A methionine with a long, greasy side chain sits midway along a helix of this target, a DUF4406 domain-containing protein. Two more methionines lie on a neighbouring helix, and lysines border the patch. The binder was an antibody Fv, varied here in a ranked series of steps.

Target sequence: MIKLDPTKMYYLSHPCTSMGTMAENKNHEQECADDILGSQEGVSYRSRPWKNKIKLVRPLTLIPECMPGYEAMKRCMLILASCDAIVMCGDWKQSEGCKMELQAAKANGLEVLYYEQVVKD

Starting design: VH: EVQLVQSGAEVKKPGASVKVSCKASGYTIADFATHWVRQAPGQGLEWIGYIVAGFGHTTYRRKFQGRVTMTADTSTSTVYMELSSLRSEDTAVYYCARGHPGKFISGFDYWGQGTLVTVSS VL: DVQVTQSPSSLSASVGDRVTITCRSSQSLTDYDGDNQLSWYLHKPGKAPQLLIYEASNRASGVPDRFSGSGSGTDFTLTISSLQPEDFATYYCQQSYRGPLTFGQGTKVEIK

A model of the two together, with the target as the first chain:
Amino acid sequence: MIKLDPTKMYYLSHPCTSMGTMAENKNHEQECADDILGSQEGVSYRSRPWKNKIKLVRPLTLIPECMPGYEAMKRCMLILASCDAIVMCGDWKQSEGCKMELQAAKANGLEVLYYEQVVKD
Amino acid sequence: EVQLVQSGAEVKKPGASVKVSCKASGYTIADFATHWVRQAPGQGLEWIGYIVAGFGHTTYRRKFQGRVTMTADTSTSTVYMELSSLRSEDTAVYYCARGHPGKFISGFDYWGQGTLVTVSS
Amino acid sequence: DVQVTQSPSSLSASVGDRVTITCRSSQSLTDYDGDNQLSWYLHKPGKAPQLLIYEASNRASGVPDRFSGSGSGTDFTLTISSLQPEDFATYYCQQSYRGPLTFGQGTKVEIK
């Protein structure tokens, strides 16, 4: 298990509308976040996320559902550029949005991590 | 037929700016990344950065940050790269190239003919 | 930055010869899925560069089957099985594993 650095910001990339409903994907993204924080620091604070030492940036919780898809992606790309690393979660290979986020992260020199590398079995 | 046609050669003095155009045909530029690559005399290829025209997203190689601006006009199918505060070492042939916005591993499949920019001191 | 280094810097060969160019990366280019983040390009003076190989081993559309790519991790090879007169050019490898995207210094192939 790769240990995450509390001084860094980690962009959590997860499908939004591909491979299921938005509600299903938001639930799976929440589970991914909980698994990461639970594995890294033993606890995930859902109602008070600032109490977690690991800084997960979670665009599915930050971008309004009513925002048009192209505008949402533009905002996600701006947020991604301010992060130190990306964590690929869910069925990201089947998501064009996640694949574009991955390539933008690489182009910006972000560290690339995968869910399976940062959680306990 | 996919084609990228660049603007003509430029001669500039140190401290000036240059704006190179890249007009695409045979595809929709909003759906692709457009990369810029240069080759100084006697040197290899150097990546500058890219734009995804559909979102206006840009990523620049750090050494060009602050001096390069990439823009796109989807109505004319044209991407622009502007390089400011020119120095003699910026003398190079500048290429635009098409890439997949979510899969850089696919390479740059179509290139413009190149634009020679000469910066004479 | 990820650096890629080509060998040799130049070579001379006859039509029909087998030509091999190597590209070595400062770190592994194999991603989590086992895909190798390396491409090969051909560049002739006064012409646009041309994509030959992507993902280390896949020929781009319209590229003759005499061109092949191989390798994984840090070591990659471009092979031209039977050199043709139109194949004299400079060849570049390029990594897409982590930005900035970087090219090798090039290998000039001259035909006798």

All structures and outcomes came from a computer model's assessment of the interface, and none was measured. Numbering runs sequentially along each chain, and antibody residues are marked heavy-chain or light-chain.

At the start, heavy-chain Phe55, His57 and Pro101 covered the target's Met73, Met77 and Met100, while heavy-chain Phe104, Tyr50 and Thr59 followed the helix across Gln103, Ala107 and Asn108. Light-chain Tyr32, Asp33, Arg98 and Gly99 met the more polar side of the site.

The first step, heavy-chain G102Y + light-chain R98A, ranked lower than the start, which remained the running best. Heavy-chain Gly102, in CDR-H3, had only grazed the target's Lys99, Met100 and Gln103. Light-chain Arg98, in CDR-L3, had rested on target Gly109 and hydrogen-bonded to its backbone. The variant could not be placed reliably. Tyrosine may have crowded the helix, and alanine cannot make that side-chain bond, so either swap could have been responsible.

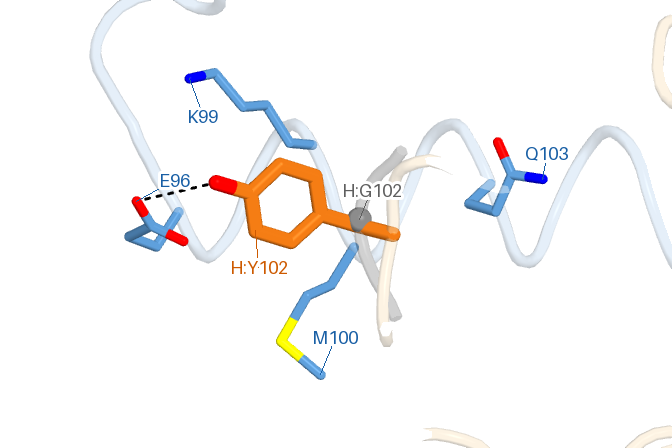
Heavy-chain G102Y beside target Glu96, Lys99, Met100 and Gln103, with the old side chain gray, the new one orange and target residues blue. Here and below, any dashes link polar atoms that lie close in one sampled model; the text goes by what most predictions agree on, which may be fewer bonds.

Heavy-chain F55W, in CDR-H2, was predicted to bind better and became the running best. Phenylalanine had lain against the target's Met73 and Met100, and tryptophan kept both while reaching Met77. Flexible, sulfur-bearing methionines settle readily against aromatic faces, so the broader ring probably helped by covering more of the patch in this design.

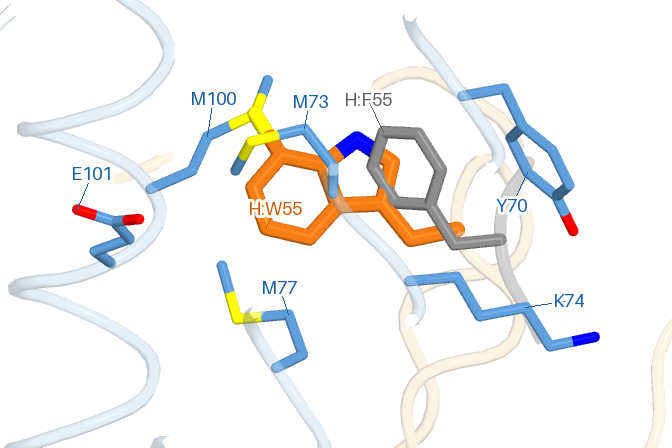
Heavy-chain F55W among target residues including Tyr70, Met73, Met77 and Met100.

Next came light-chain D31Y + Y32L, which ranked far lower and was dropped. In CDR-L1, light-chain Asp31 had been just within reach of target Lys106, and light-chain Tyr32 had leaned on target Tyr114. No dependable pose emerged. Leucine may have been a poor substitute for a flat ring against another aromatic, or the new tyrosine may have been too bulky.

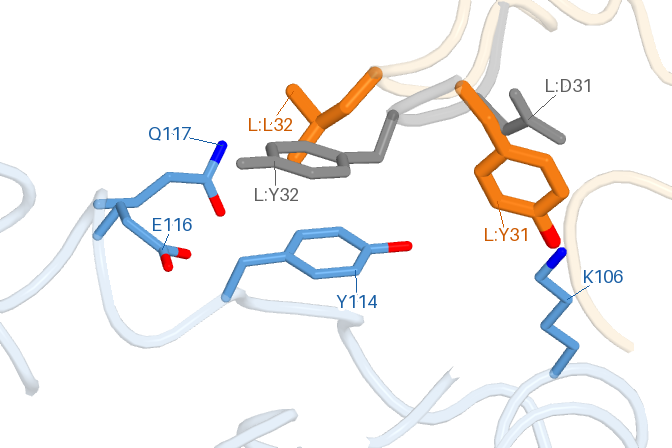
Light-chain D31Y + Y32L laid onto the earlier design's pose, near target Lys106, Tyr114, Glu116 and Gln117.

Heavy-chain D31V + light-chain D31E was predicted to be advantageous, and both swaps joined the running best. The heavy-chain aspartate, in CDR-H1, had no steady partner, whereas valine brushed target Met100. The light-chain glutamate, one carbon longer than aspartate, turned a marginal contact with target Lys106 into a salt bridge. Elsewhere, heavy-chain Phe104 gained packing against target Met100, and light-chain Arg98 left target Gly109, giving up its hydrogen bond, to lie against Val112. The salt bridge is an appealing explanation, though this step did not separate the two swaps.

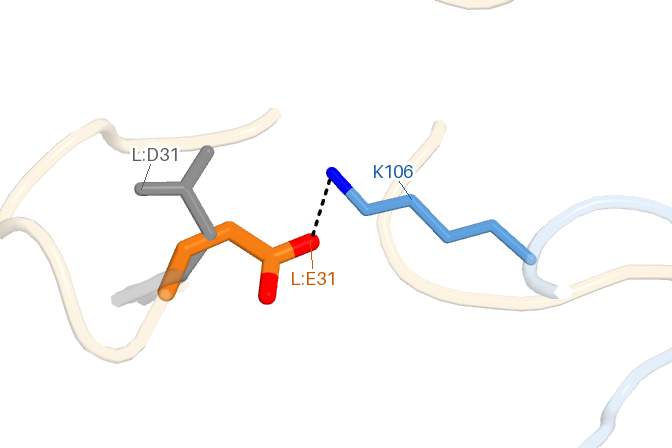
Light-chain D31E next to target Lys106.

Reversing the earlier swap with heavy-chain W55F left the ranking about the same, and the running best kept its tryptophan. The smaller ring held on to the target's Met73 and Met100 but lost Met77, and heavy-chain Phe104 slipped off target Met100. The extra reach of tryptophan apparently mattered less in this background, for reasons the contacts did not reveal.

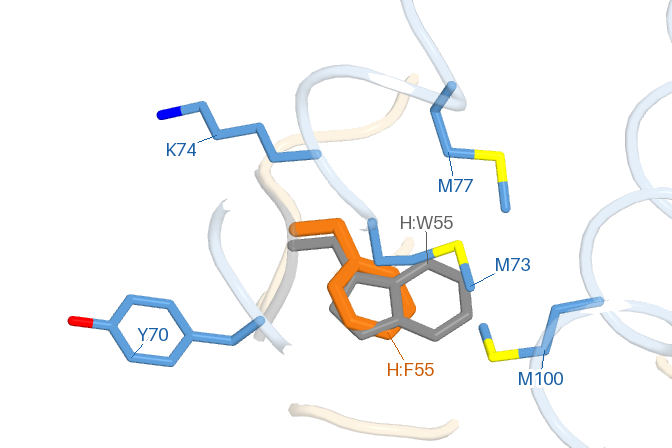
Heavy-chain W55F with target Tyr70, Met73, Lys74, Met77 and Met100.

In CDR-H3, heavy-chain F104W was predicted to be tolerated, with no clear change in rank, and was not carried forward. Like phenylalanine, tryptophan touched the target's Met100, Gln103 and Ala104 and made a backbone hydrogen bond to Gln103. It also reached target Met77, while heavy-chain Ile105 settled against target Ala107. There seemed to be room for a larger ring, but added contact alone did not lift the design.

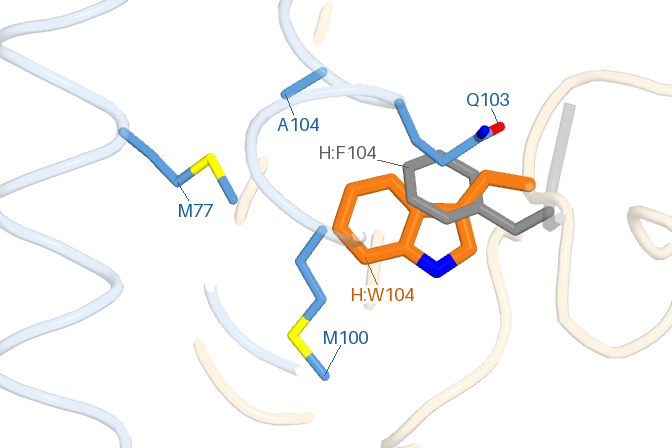
Heavy-chain F104W with target Met77, Met100, Gln103 and Ala104.

The step to light-chain E31D + Y97D was predicted to bind far worse, leaving the running best unchanged. Shortening light-chain Glu31 broke its salt bridge to target Lys106. Aspartate at light-chain 97 formed one instead, where tyrosine had hardly met the lysine. Meanwhile, heavy-chain Ile105 lost its backbone hydrogen bond to target Gln103 and its packing against Lys106, and heavy-chain Phe104 lost target Met100. New packing elsewhere against the target's Lys93, Gln103 and Ala107 did not compensate. Pairing with the same lysine from another position may have unsettled CDR-H3.

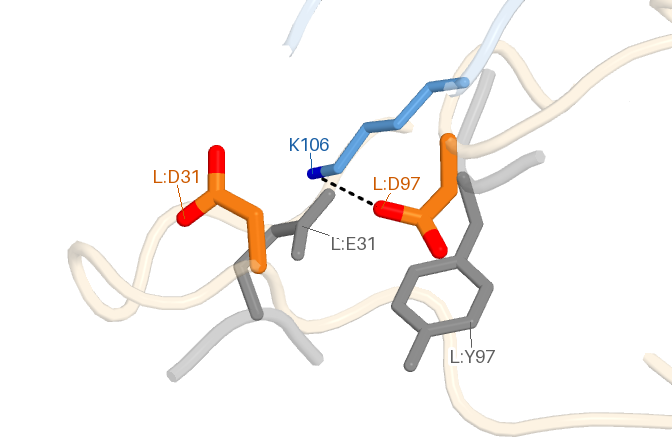
Light-chain E31D + Y97D around target Lys106, with the old binder laid onto the new pose.

A single swap in CDR-L3, light-chain G99V, was predicted to be severely damaging and was discarded. The glycine had shared a backbone-to-backbone hydrogen bond with target Lys106, and with valine the model found no convincing arrangement. Such a bond brings two main chains close together. A branched side chain probably obstructed that approach or resisted a backbone shape that glycine adopts easily.

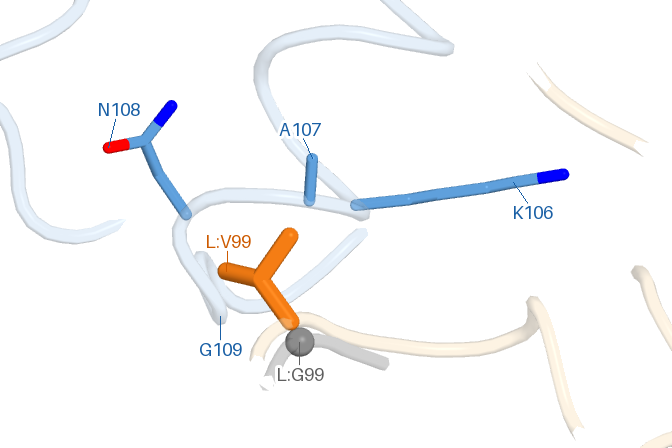
Light-chain G99V laid onto the earlier design's pose, beside target Lys106, Ala107, Asn108 and Gly109.

Combined in one step, heavy-chain W55F + F104W ranked higher and became the running best. Heavy-chain Phe55 gave up target Met77, kept Met73 and Met100, and picked up Tyr70. Heavy-chain Trp104 took over target Met77 and let go of Ala104, retaining the packing against Met100 and Gln103 and the backbone bond to the latter. Neither swap alone had improved the same parent. One reading is that the rings shared the patch best with the larger on CDR-H3 and the smaller on CDR-H2.

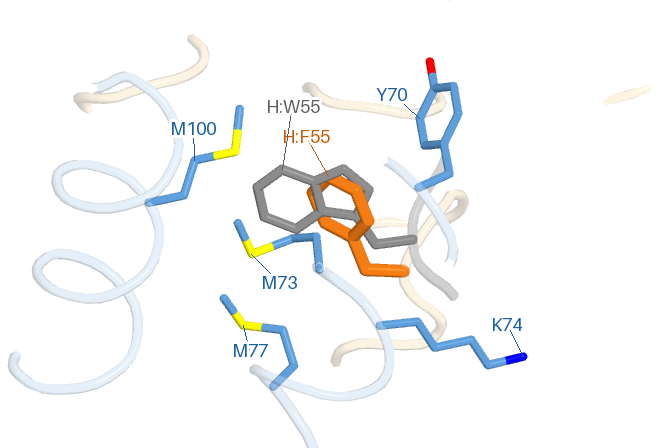
Heavy-chain W55F amid target Tyr70, Met73, Lys74, Met77 and Met100.

Heavy-chain H57Y + W104F ranked far below this design and was set aside. Heavy-chain His57 and Trp104 had both touched target Met77, with the tryptophan also covering Met100 and Gln103. The variant's placement was too uncertain to read contacts from. Since phenylalanine at heavy-chain 104 had been accommodated earlier, the larger tyrosine in CDR-H2 may have added a clash to the loss of tryptophan, though it was never tried alone.

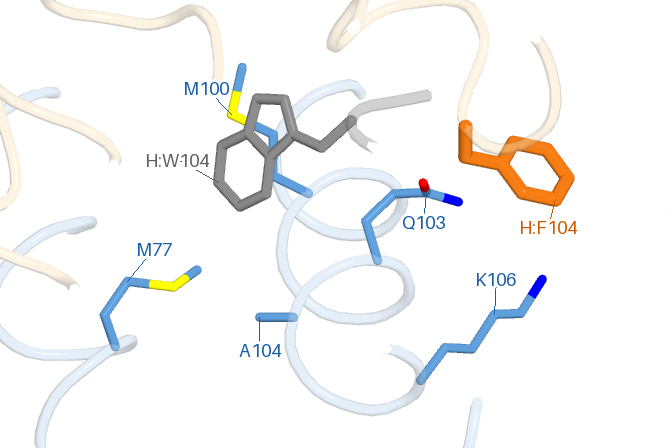
Heavy-chain W104F laid onto the earlier design's pose, near target Met77, Met100, Gln103, Ala104 and Lys106.

With heavy-chain G102Y + light-chain G99R, the antibody was predicted to bind much worse, and neither swap was kept. The heavy-chain glycine had skimmed the target's Glu96, Lys99, Met100 and Gln103, and the light-chain glycine had bonded to the backbone of target Lys106. No trustworthy complex was obtained. Both sites probably offered little room, and arginine would also have brought positive charge near the lysine.

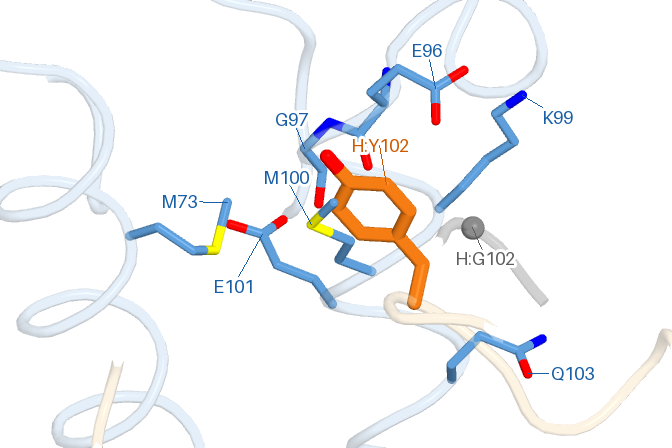
Heavy-chain G102Y laid onto the earlier design's pose, facing target residues including Glu96, Lys99, Met100 and Gln103.

Light-chain D33V + R98E ranked far lower, so the running best stood. Light-chain Asp33 had formed a salt bridge with target Lys93, which valine cannot do. Light-chain Arg98 had lain against the target's Val112 and Lys106, despite sharing the lysine's charge. Glutamate might in principle have eased that repulsion, but the variant had no reliable pose. Losing the salt bridge, the arginine's packing or both may have outweighed any benefit.

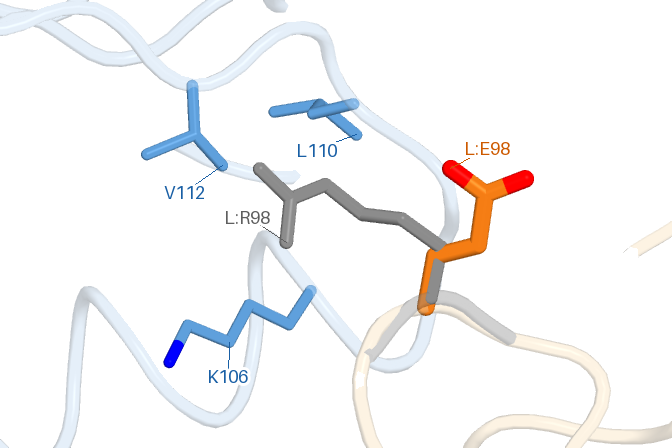
Light-chain R98E laid onto the earlier design's pose, with target Lys106, Leu110 and Val112.

The pair light-chain Y32L + G99S was predicted to be strongly damaging and went no further. It removed the ring that had rested on the target's Tyr114 and Gln117, along with the glycine bonded to target Lys106. The model could not settle on a binding position. Even serine may have been too much at light-chain 99, but the missing aromatic ring could equally explain the drop.

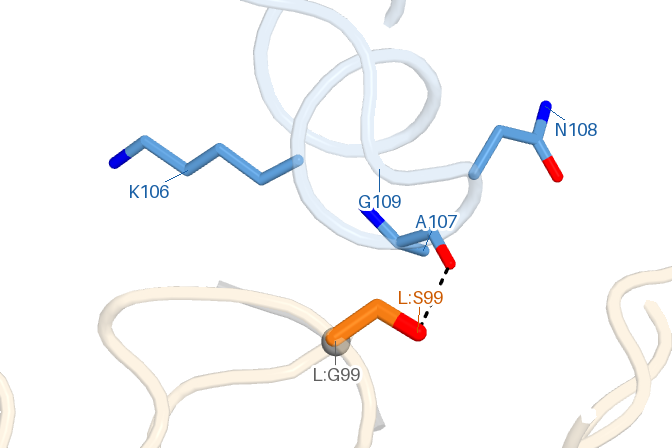
Light-chain G99S beside target Lys106, Ala107, Asn108 and Gly109.

A much lower rank followed heavy-chain G102W + W104V, which was also left behind. The step moved tryptophan from a position where it had covered the target's Met77, Met100 and Gln103 to one where glycine had lightly touched the helix. New contacts could not be assigned with confidence. Plausibly, valine left a gap over the methionines while tryptophan added bulk where little would fit.

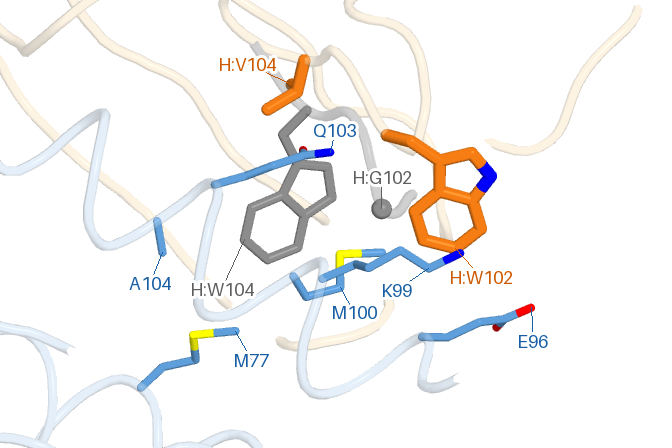
Heavy-chain G102W + W104V with target Met77, Glu96, Lys99, Met100, Gln103 and Ala104.

Heavy-chain P101I + I105W was predicted to bind far worse and was not adopted. Heavy-chain Pro101 had made only glancing contact with the target's Glu96 and Met100. Heavy-chain Ile105 had bonded through its backbone to target Gln103 and nestled against Lys106 and Ala107. The variant's pose was uncertain. Proline may have been holding CDR-H3 in shape, or tryptophan may have overfilled the isoleucine's place.

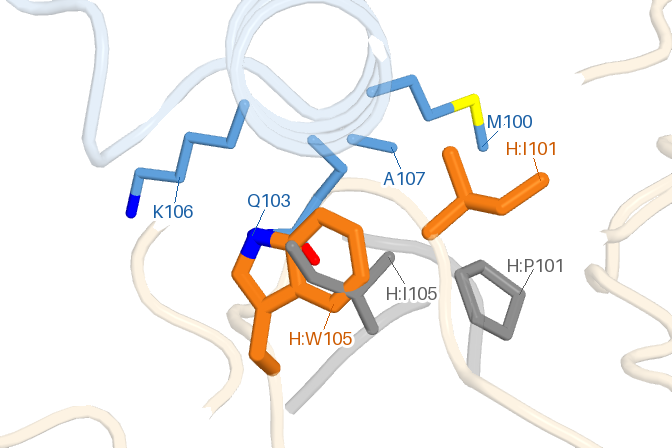
Heavy-chain P101I + I105W laid onto the earlier design's pose, near target Met100, Gln103, Lys106 and Ala107.

The best design overall carried heavy-chain D31V + F104W and light-chain D31E, with heavy-chain 55 back at phenylalanine. It ranked far higher than the start, and its predicted interface was moderately confident.

Final design: VH: EVQLVQSGAEVKKPGASVKVSCKASGYTIAVFATHWVRQAPGQGLEWIGYIVAGFGHTTYRRKFQGRVTMTADTSTSTVYMELSSLRSEDTAVYYCARGHPGKWISGFDYWGQGTLVTVSS VL: DVQVTQSPSSLSASVGDRVTITCRSSQSLTEYDGDNQLSWYLHKPGKAPQLLIYEASNRASGVPDRFSGSGSGTDFTLTISSLQPEDFATYYCQQSYRGPLTFGQGTKVEIK

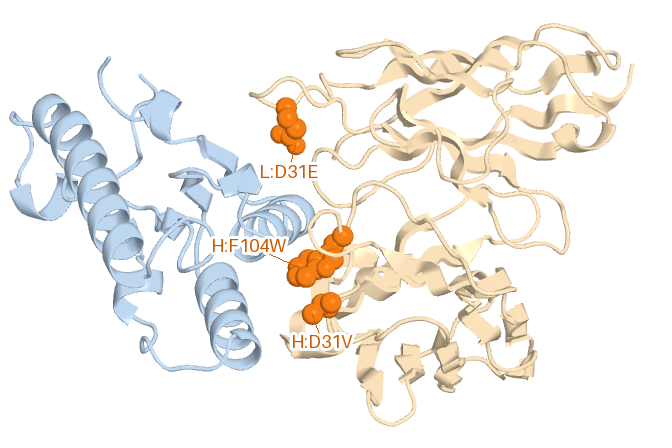
The whole final complex, with the target pale blue, the binder pale orange and side chains that differ from the start as orange spheres.

Against this target, the predictions favored aromatic cover for Met73, Met77 and Met100, best supplied by heavy-chain Phe55 and Trp104 together, with His57 alongside. Farther along the helix, the best design retained heavy-chain Tyr50 and Thr59 around target Ala107 and Asn108, and backbone bonds from heavy-chain Trp104 and Ile105 to target Gln103. On the polar side, the predictions favored acids with suitable reach, light-chain Glu31 for target Lys106 and light-chain Asp33 for target Lys93, plus the ring of light-chain Tyr32 against target Tyr114.

The clearest thing to avoid was replacing light-chain Gly99, where valine alone was predicted to do great harm. With less certainty, because the swaps came in pairs, the predictions also disfavored large rings at heavy-chain 102 and 105, the loss of heavy-chain Pro101 or light-chain Arg98, and moving the partner of target Lys106 to light-chain 97.